A phenylalanine on a helix of the target, a repeat protein from Moumouvirus, sits between a tyrosine and another phenylalanine, forming an aromatic strip bordered by lysines and loops. A 78-residue minibinder lies across it.

Target sequence: MNISSDNVSLFKDDKMDICTHENNLDRTKEFIKYFSFINKFGIIHTNKYYVKCNLALLTFHNKLTLSKYIFNVPEDFEKIQALGINYINYYPNIYHQYNVSRNNKLIILFGTTIINNITYNIVSNIVVSFKNNLPKIIDHCLFIM

Starting binder: MTTLEKILKVIKQIRELVNKDPKRAYQKIFEMADLLEQYHREANEKGSKKMMRTMKKLLKEFDKLHGKVHDAMEKLNQ

Here is the predicted structure of the unmutated complex.
């Protein structure tokens, strides 16, 4: 009966039998596994995950200077790639998640990218909507260190 | 079966499932992703330009199927 996420609270106790409690737990893991896989082959391949939104890119220069760039994603992915950020190798088993609202989570991912043969550490703070059990990124803050 | 043959089989399965059982099609997307990762490792180990070109085509198909499955899941949840 609980086919629509609008009609079902999936977050509560293990007592519910409508949509299993496991379905809620699995959707964050599914998102991270899937998003991590796609980014490994190219950030351009992630375009279906994004609602049109801002991506804030924060980079450090000479360990002393922070630069901030604002992109409109997914359409600006080519501009991000032009900076040398073509793929990200996220660690799929290392993450944090925090509830922001009923359907939205802040997910923090860690990984690396390679720019001109130099490996940089990265952190992504991603706000993901799980409305209708379909993950969509509504905000992304990308740190490159 | 080769990794490529497994991928092609999973692609066929996703196409058959996407409108009938989108939840199962979504799970098959994960299976396809795992196989693509394996294929990419094999292509790199062999240094095969042909396999890398095939990998690019497979990623385009993955993006297409992913979009269709997401759309079908969205309809299912309405």
């Amino acid at each position: 009966m609980n086919i629509s996420s609008d009609n079902v609270s999936l977050f509560k106790d293990d007592k519910m039998d409508i949509c299993t409690h496991e379905n809620n737990l699995d959707r964050t893991k599914e998102f991270i596994k899937y998003f991590s896989f796609i980014n490994k082959f190219g950030i351009i391949h992630t375009n279906k995950y994004y609602v049109k939104c801002n991506l804030a890119l924060l980079t450090f220069h000479n360990k002393l200077t922070l630069s901030k760039y604002i992109f409109n994603v997914p359409e600006d992915f080519e501009k991000i790639q032009a900076l040398g950020i073509n793929y990200i190798n996220y660690y799929p088993n290392i993450y944090h998640q925090y509830n922001v609202s009923r359907n939205n989570k802040l997910i923090i991912l860690f990984g690396t990218t390679i720019i001109n043969n130099i490996t940089y550490n990265i952190v992504s703070n991603i706000v993901v909507s799980f409305k209708n059990n379909l993950p969509k990124i509504i905000d992304h803050c990308l740190f490159i260190m | 079966m080769t990794t490529l043959e497994k991928i092609l089989k999973v692609i066929k399965q996703i196409r058959e499932l996407v409108n009938k059982d989108p939840k199962r099609a979504y799970q098959k997307i994960f299976e396809m992703a795992d196989l693509l990762e394996q294929y990419h490792r094999e292509a790199n180990e062999k240094g095969s330009k042909k396999m890398m070109r095939t990998m690019k085509k497979l990623l385009k198909e993955f993006d297409k199927l992913h979009g269709k499955v997401h759309d079908a899941m969205e309809k299912l949840n309405q």

All structures and binding effects described here are computed by a model, and none is measured in a laboratory. The binder's helices 2 and 3 share the strip, made of target Y34, F37 and F41, and helix 3 also reaches the loops around target H45 and L134. Each mutant is built on the template, the best design so far, beginning with the starting binder. Residues belong to the binder unless marked as the target's.

The first mutant carries L76E on helix 3, where the leucine has no stable contact with the target. Judged against the template, it makes no appreciable difference to predicted binding and is not kept. The glutamate finds no partner either, as expected outside the interface.

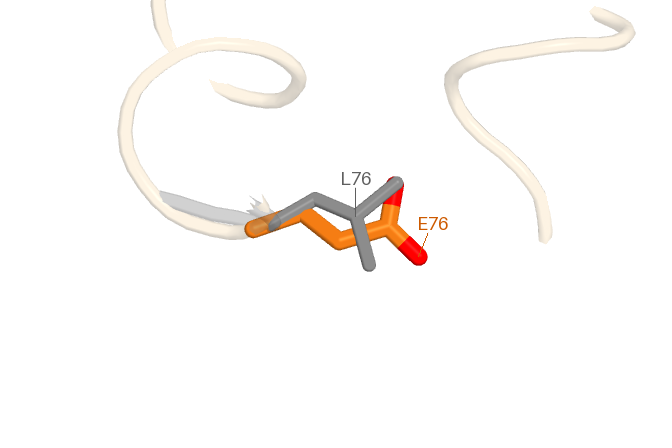
L76E, with the old binder overlaid on the new pose, shows the old side chain in gray and the new in orange, with no target residue (blue in close-ups) near enough to draw. These views use one predicted model apiece and draw its polar contacts as dashes; the text goes by what most predictions agree on, which may be fewer bonds.

A33W enlarges a helix 2 alanine resting on target F37, while G67D replaces a helix 3 glycine that grazes target K48. Placed in the template, the pair shifts predicted binding unfavorably and is dropped. No reliable pose emerges. Tryptophan may be too bulky here, though either change could be responsible.

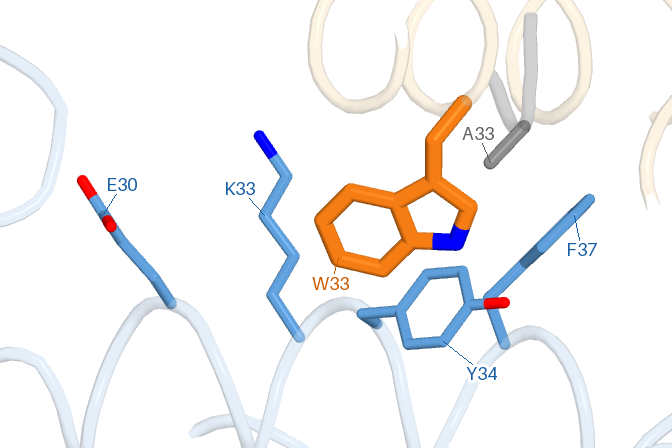
A33W is shown with target E30, K33, Y34 and F37.

On helix 2, Y26R replaces a tyrosine that brushes target E30, Y34 and P135, and A33D replaces the alanine on target F37. Here is what they do: they lower predicted affinity, so the template stays. The pose becomes uncertain, plausibly because an aspartate against an aromatic ring must shed water without gaining a charged partner, although Y26R may contribute.

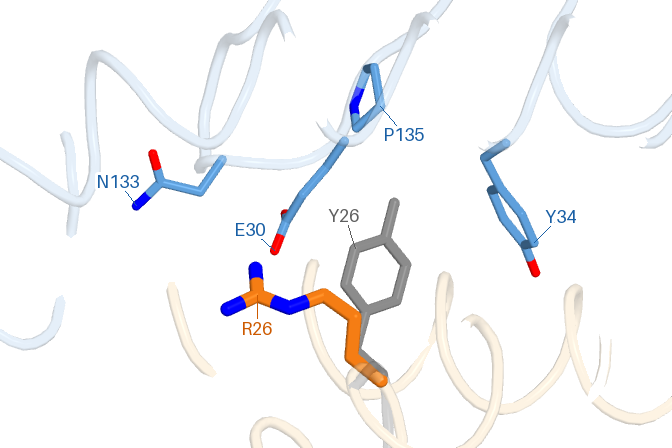
Y26R, overlaid on the template's pose, is shown with target E30, Y34, N133 and P135.

L36F and E37K alter helix 2 neighbors that both lean on target F37. Compared with the template, this mutant has diminished predicted binding and is set aside. The model cannot place it with confidence. Repulsion between the new lysine and nearby target K40 is one possible cause.

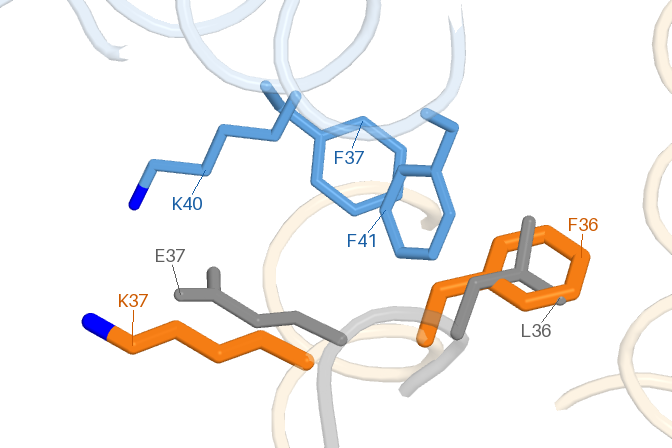
L36F and E37K appear beside target F37, K40 and F41.

At opposite ends of helix 3, M55E replaces a methionine touching target F41, and N77A an asparagine touching target N132. Together they move modelled binding in an unfavorable direction and are not kept. There is no dependable pose to inspect, but a charge beside the ring and a lost amide beside the loop could each be costly.

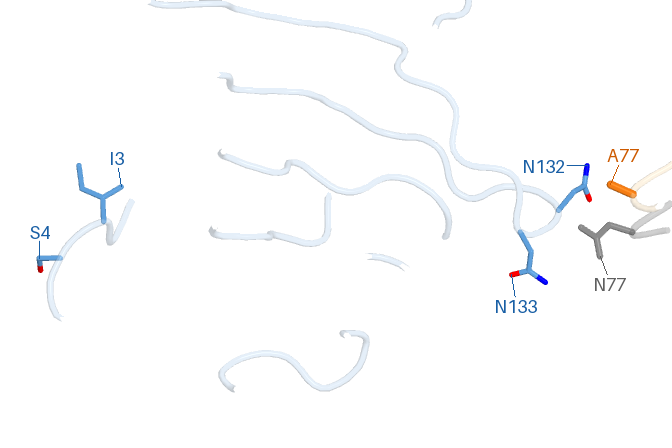
N77A is shown with target I3, S4, N132 and N133.

E74I replaces a helix 3 glutamate that lies against target L134 and forms a salt bridge with target K136. The change lowers predicted affinity and is discarded. The binder's placement becomes doubtful. Isoleucine could suit a neighboring leucine but cannot pair with a lysine, which suggests that the charge matters here.

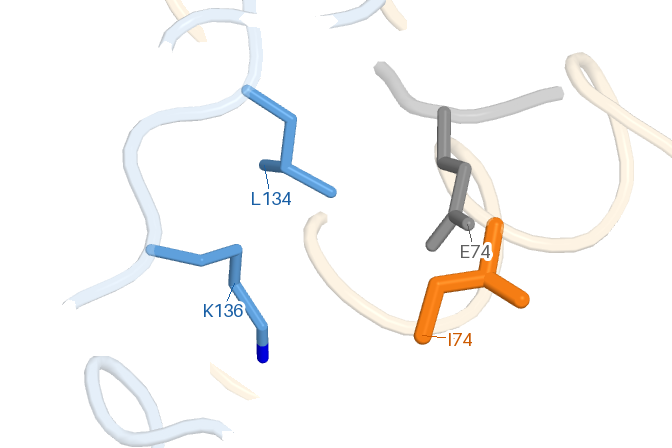
E74I appears with target L134 and K136.

Y26M replaces the tyrosine skimming target E30, Y34 and P135, while H40L, farther along helix 2, replaces a histidine resting on target F41. Judged against the template, they confer weaker predicted binding and are dropped. No trustworthy pose explains why, though both changes remove a ring that can also form hydrogen bonds.

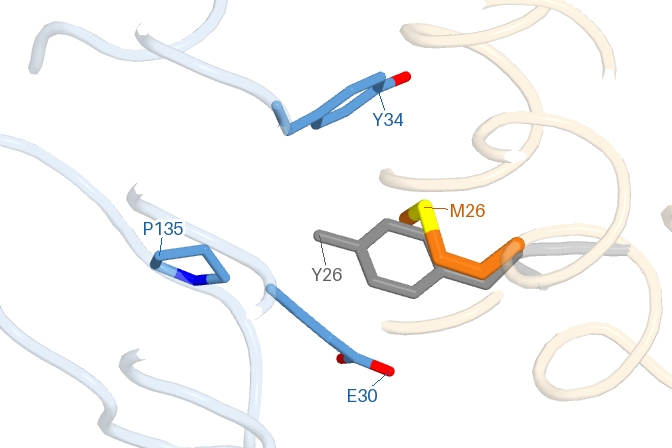
Y26M, overlaid on the template's pose, is shown with target E30, Y34 and P135.

L36F returns at the leucine touching target F37, now with G67Q at the glycine just within reach of target K48. Placed in the template, they leave predicted binding about where it was and are not adopted. F36 still meets target F37, and Q67 lies against target K48. That lysine also gains a salt bridge from D63 and contact with H66, which hydrogen-bonds to target Y49. Added contacts, then, need not improve a design. Tolerance of L36F here also points to E37K as the likelier problem earlier.

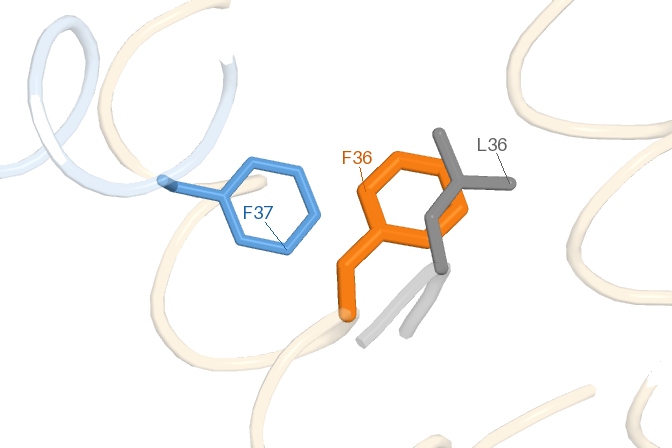
L36F is shown beside target F37.

On helix 2, F30L replaces a phenylalanine lying on target E30 and Y34, and A33M lengthens the alanine on target F37. This pair raises predicted affinity greatly, and the mutant becomes the template. L30 retains only target Y34, while M33 spans target Y34 and F37. A flexible, nonpolar methionine may fill space between the rings that alanine leaves empty, but this mutant alone cannot separate the changes.

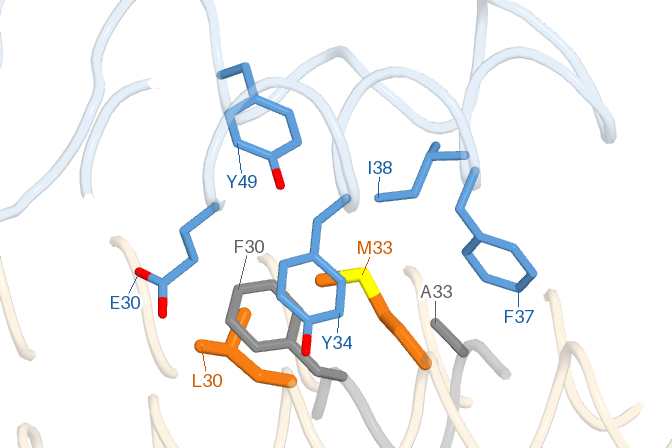
F30L and A33M appear among target E30, Y34, F37, I38 and Y49.

E74D shortens the glutamate paired with target K136. Relative to the new template, it confers diminished predicted binding, so E74 stays. The salt bridge survives and M73 gains contact with target N133, so the contacts do not explain the loss. Taken with E74I, the result suggests that both length and charge count.

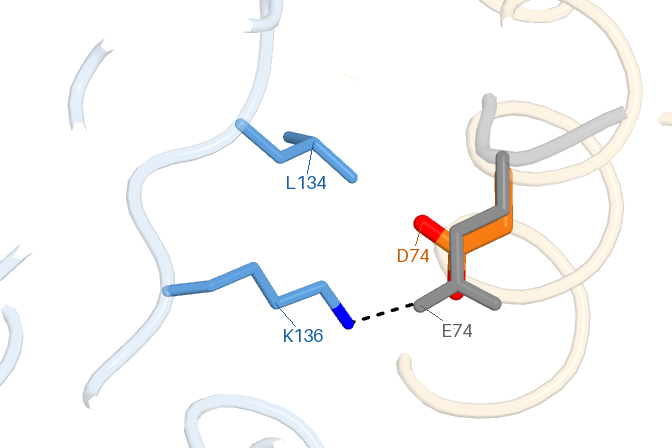
E74D is shown with target L134 and K136.

L30F restores phenylalanine where leucine touches target Y34. Placed in the template, it shifts predicted binding favorably and is carried forward. The ring reaches target E30, K33 and Y34, probably covering the helix more fully than leucine can. The template now differs from the start only by A33M, which identifies methionine as the source of the large gain. Reversing half of a pair is a useful way to assign credit.

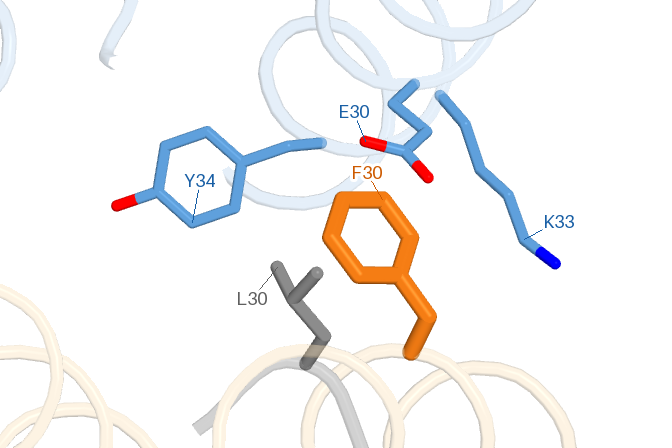
L30F appears with target E30, K33 and Y34.

M33I replaces the methionine now touching target K33, Y34 and F37, and E74D again shortens the glutamate at target L134 and K136. Together they lower predicted affinity, and neither is kept. I33 loses target K33, while D74 keeps its salt bridge but loses target L134. Contacts also rearrange at Y26, F62, D63 and H66. Branched isoleucine may lack methionine's reach, but E74D was unfavorable alone and could account for the decline.

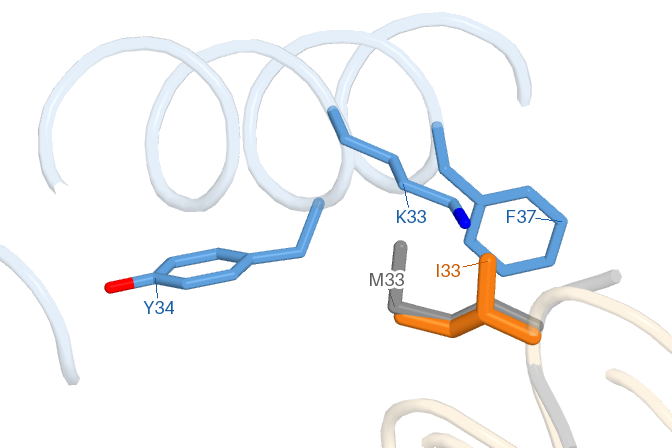
M33I is shown with target K33, Y34 and F37.

In the middle of helix 3, D63K replaces an aspartate hydrogen-bonded to target T46. Alongside it, H66D replaces a histidine that touches target Y34 and Y49 and hydrogen-bonds to the former. Judged against the template, the pair confers improved predicted binding, and both changes are carried forward. K63 lies along target I43 and H45, making a backbone hydrogen bond with the latter, and D66 hydrogen-bonds to both tyrosines. Elsewhere, Y26, H70 and M73 gain contacts, while Y26, F62 and N77 lose others. A carboxylate may suit the tyrosine hydroxyls, and lysine's long stem the loop, but neither change is tested alone.

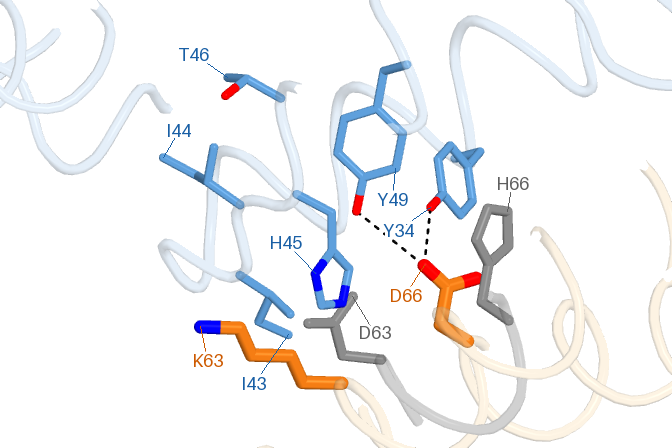
D63K and H66D appear with target Y34, I43, I44, H45, T46 and Y49.

L59N replaces a helix 3 leucine nestled among target F37, F41 and I43, and F62K a phenylalanine against target F37 and I43. In the template, they shift predicted binding sharply for the worse and are discarded. No convincing pose remains. The likely reason is that polar groups are costly to bury in this hydrophobic center.

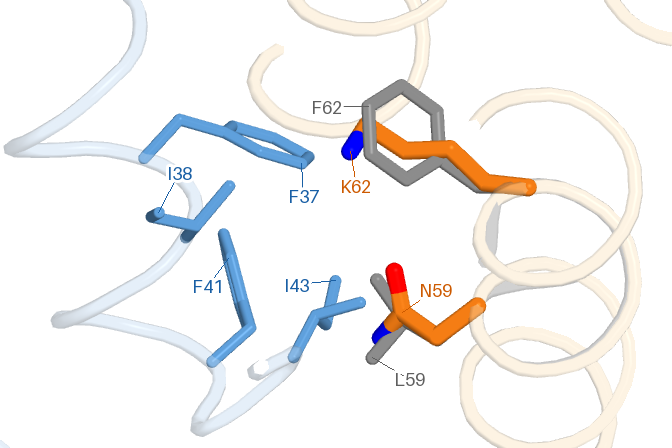
L59N and F62K, overlaid on the template's pose, are shown with target F37, I38, F41 and I43.

D71N replaces a helix 3 aspartate that forms a salt bridge with target K48. Here is what it does: it lowers predicted affinity, so D71 stays. Asparagine makes no lasting contact with the target. Because the two side chains are nearly the same size, the missing charge is the probable cause.

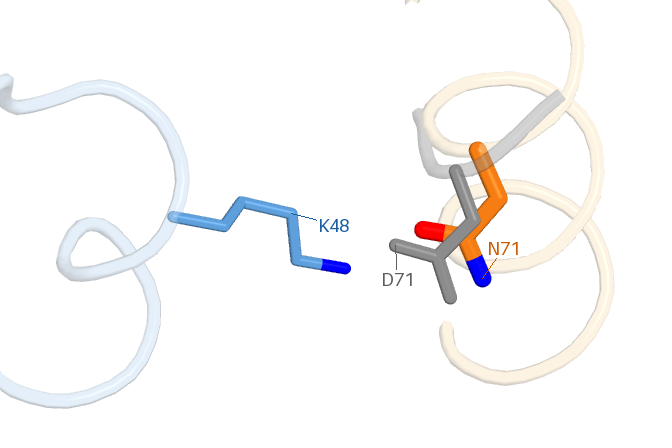
D71N is shown beside target K48.

F30W enlarges the ring on target E30, K33 and Y34, while E37F replaces a glutamate that now touches target F37 and F41 and pairs with target K40. Against the template, this mutant has greatly diminished predicted binding and is dropped. Its pose is unreliable. Tryptophan may crowd the helix, and phenylalanine, like lysine before it at position 37, cannot form a salt bridge with target K40.

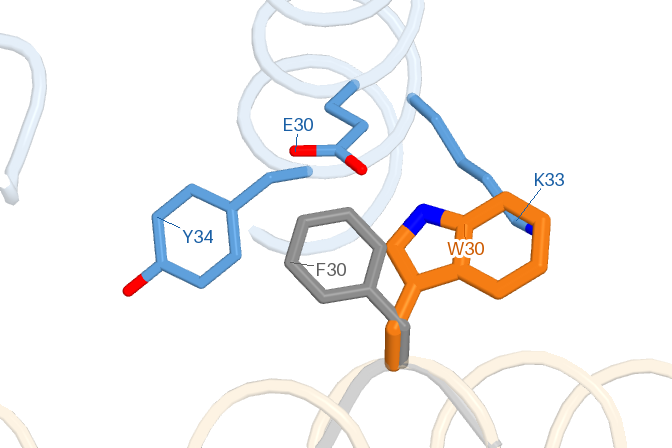
F30W, overlaid on the template's pose, is shown with target E30, K33 and Y34.

F62L trims the side chain on target F37 and I43, and G67Q extends the glycine lightly touching target H45 and K48. Placed in the template, they shift predicted binding unfavorably and are not kept. Q67 meets target K48, but L62 holds only target F37. K63 also loses target I43, and M33 loses target K33. Since G67Q was tolerated in an earlier pairing, the missing ring is the likelier cause.

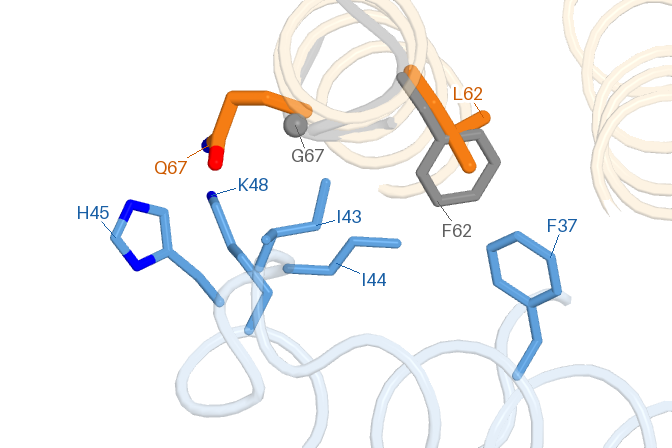
F62L and G67Q appear with target F37, I43, I44, H45 and K48.

D66E lengthens the aspartate hydrogen-bonded to target Y34 and Y49, and D71G removes the side chain paired with target K48. They lower predicted affinity steeply, and the template stands. E66 keeps the hydrogen bonds, but the salt bridge disappears and the binder shifts. F62 trades target I43 for target I38, K63 also leaves target I43, and M33 leaves target K33. The lost charge fits the D71N result, while a longer acid or a helix-loosening glycine may add to the cost.

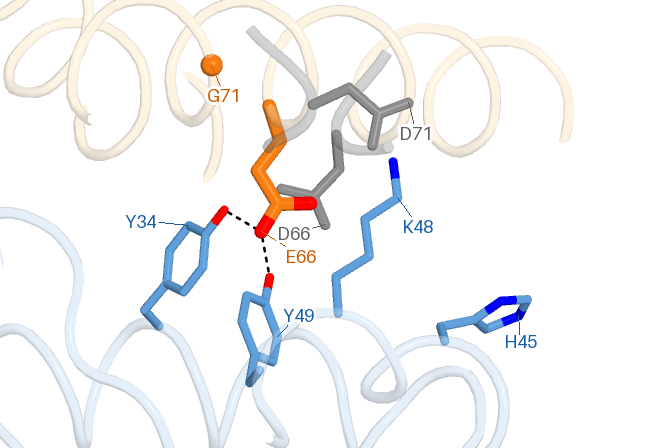
D66E and D71G are shown with target Y34, H45, K48 and Y49.

The best design of the series carries A33M, D63K and H66D. It is predicted to bind far better than the start, and its interface is modelled with confidence.

Final binder: MTTLEKILKVIKQIRELVNKDPKRAYQKIFEMMDLLEQYHREANEKGSKKMMRTMKKLLKEFKKLDGKVHDAMEKLNQ

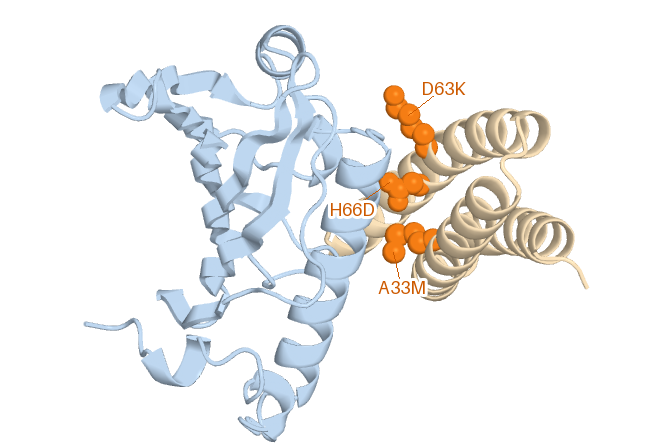
The whole complex shows the target in pale blue and the binder in pale orange, with the side chains from A33M, D63K and H66D as orange spheres.

For this target, the predictions favor a closely fitted nonpolar cover over its Y34, F37, F41 and I43. The clearest preferences are methionine over alanine at binder position 33 and phenylalanine over leucine at 30. L59 and F62 complete the center, flanked by L36, H40 and M55, although the evidence for these comes from paired changes.

Around that center, the predictions favor acids facing the target's lysines: D71 for target K48, E74 for target K136 and probably E37 for target K40. D34 pairs with target K33 but is never varied. K63 and D66 are favored together, offering a long side chain to target I43 and H45 and a short hydrogen-bond acceptor to target Y34 and Y49.

The modelled results argue against polar or charged groups in the center, against removing the acids that pair with lysines, and against shortening E74. Mutants with tryptophan at 30 or 33 also fare worse, though always with a second change, which suggests that fit matters more than bulk on this surface.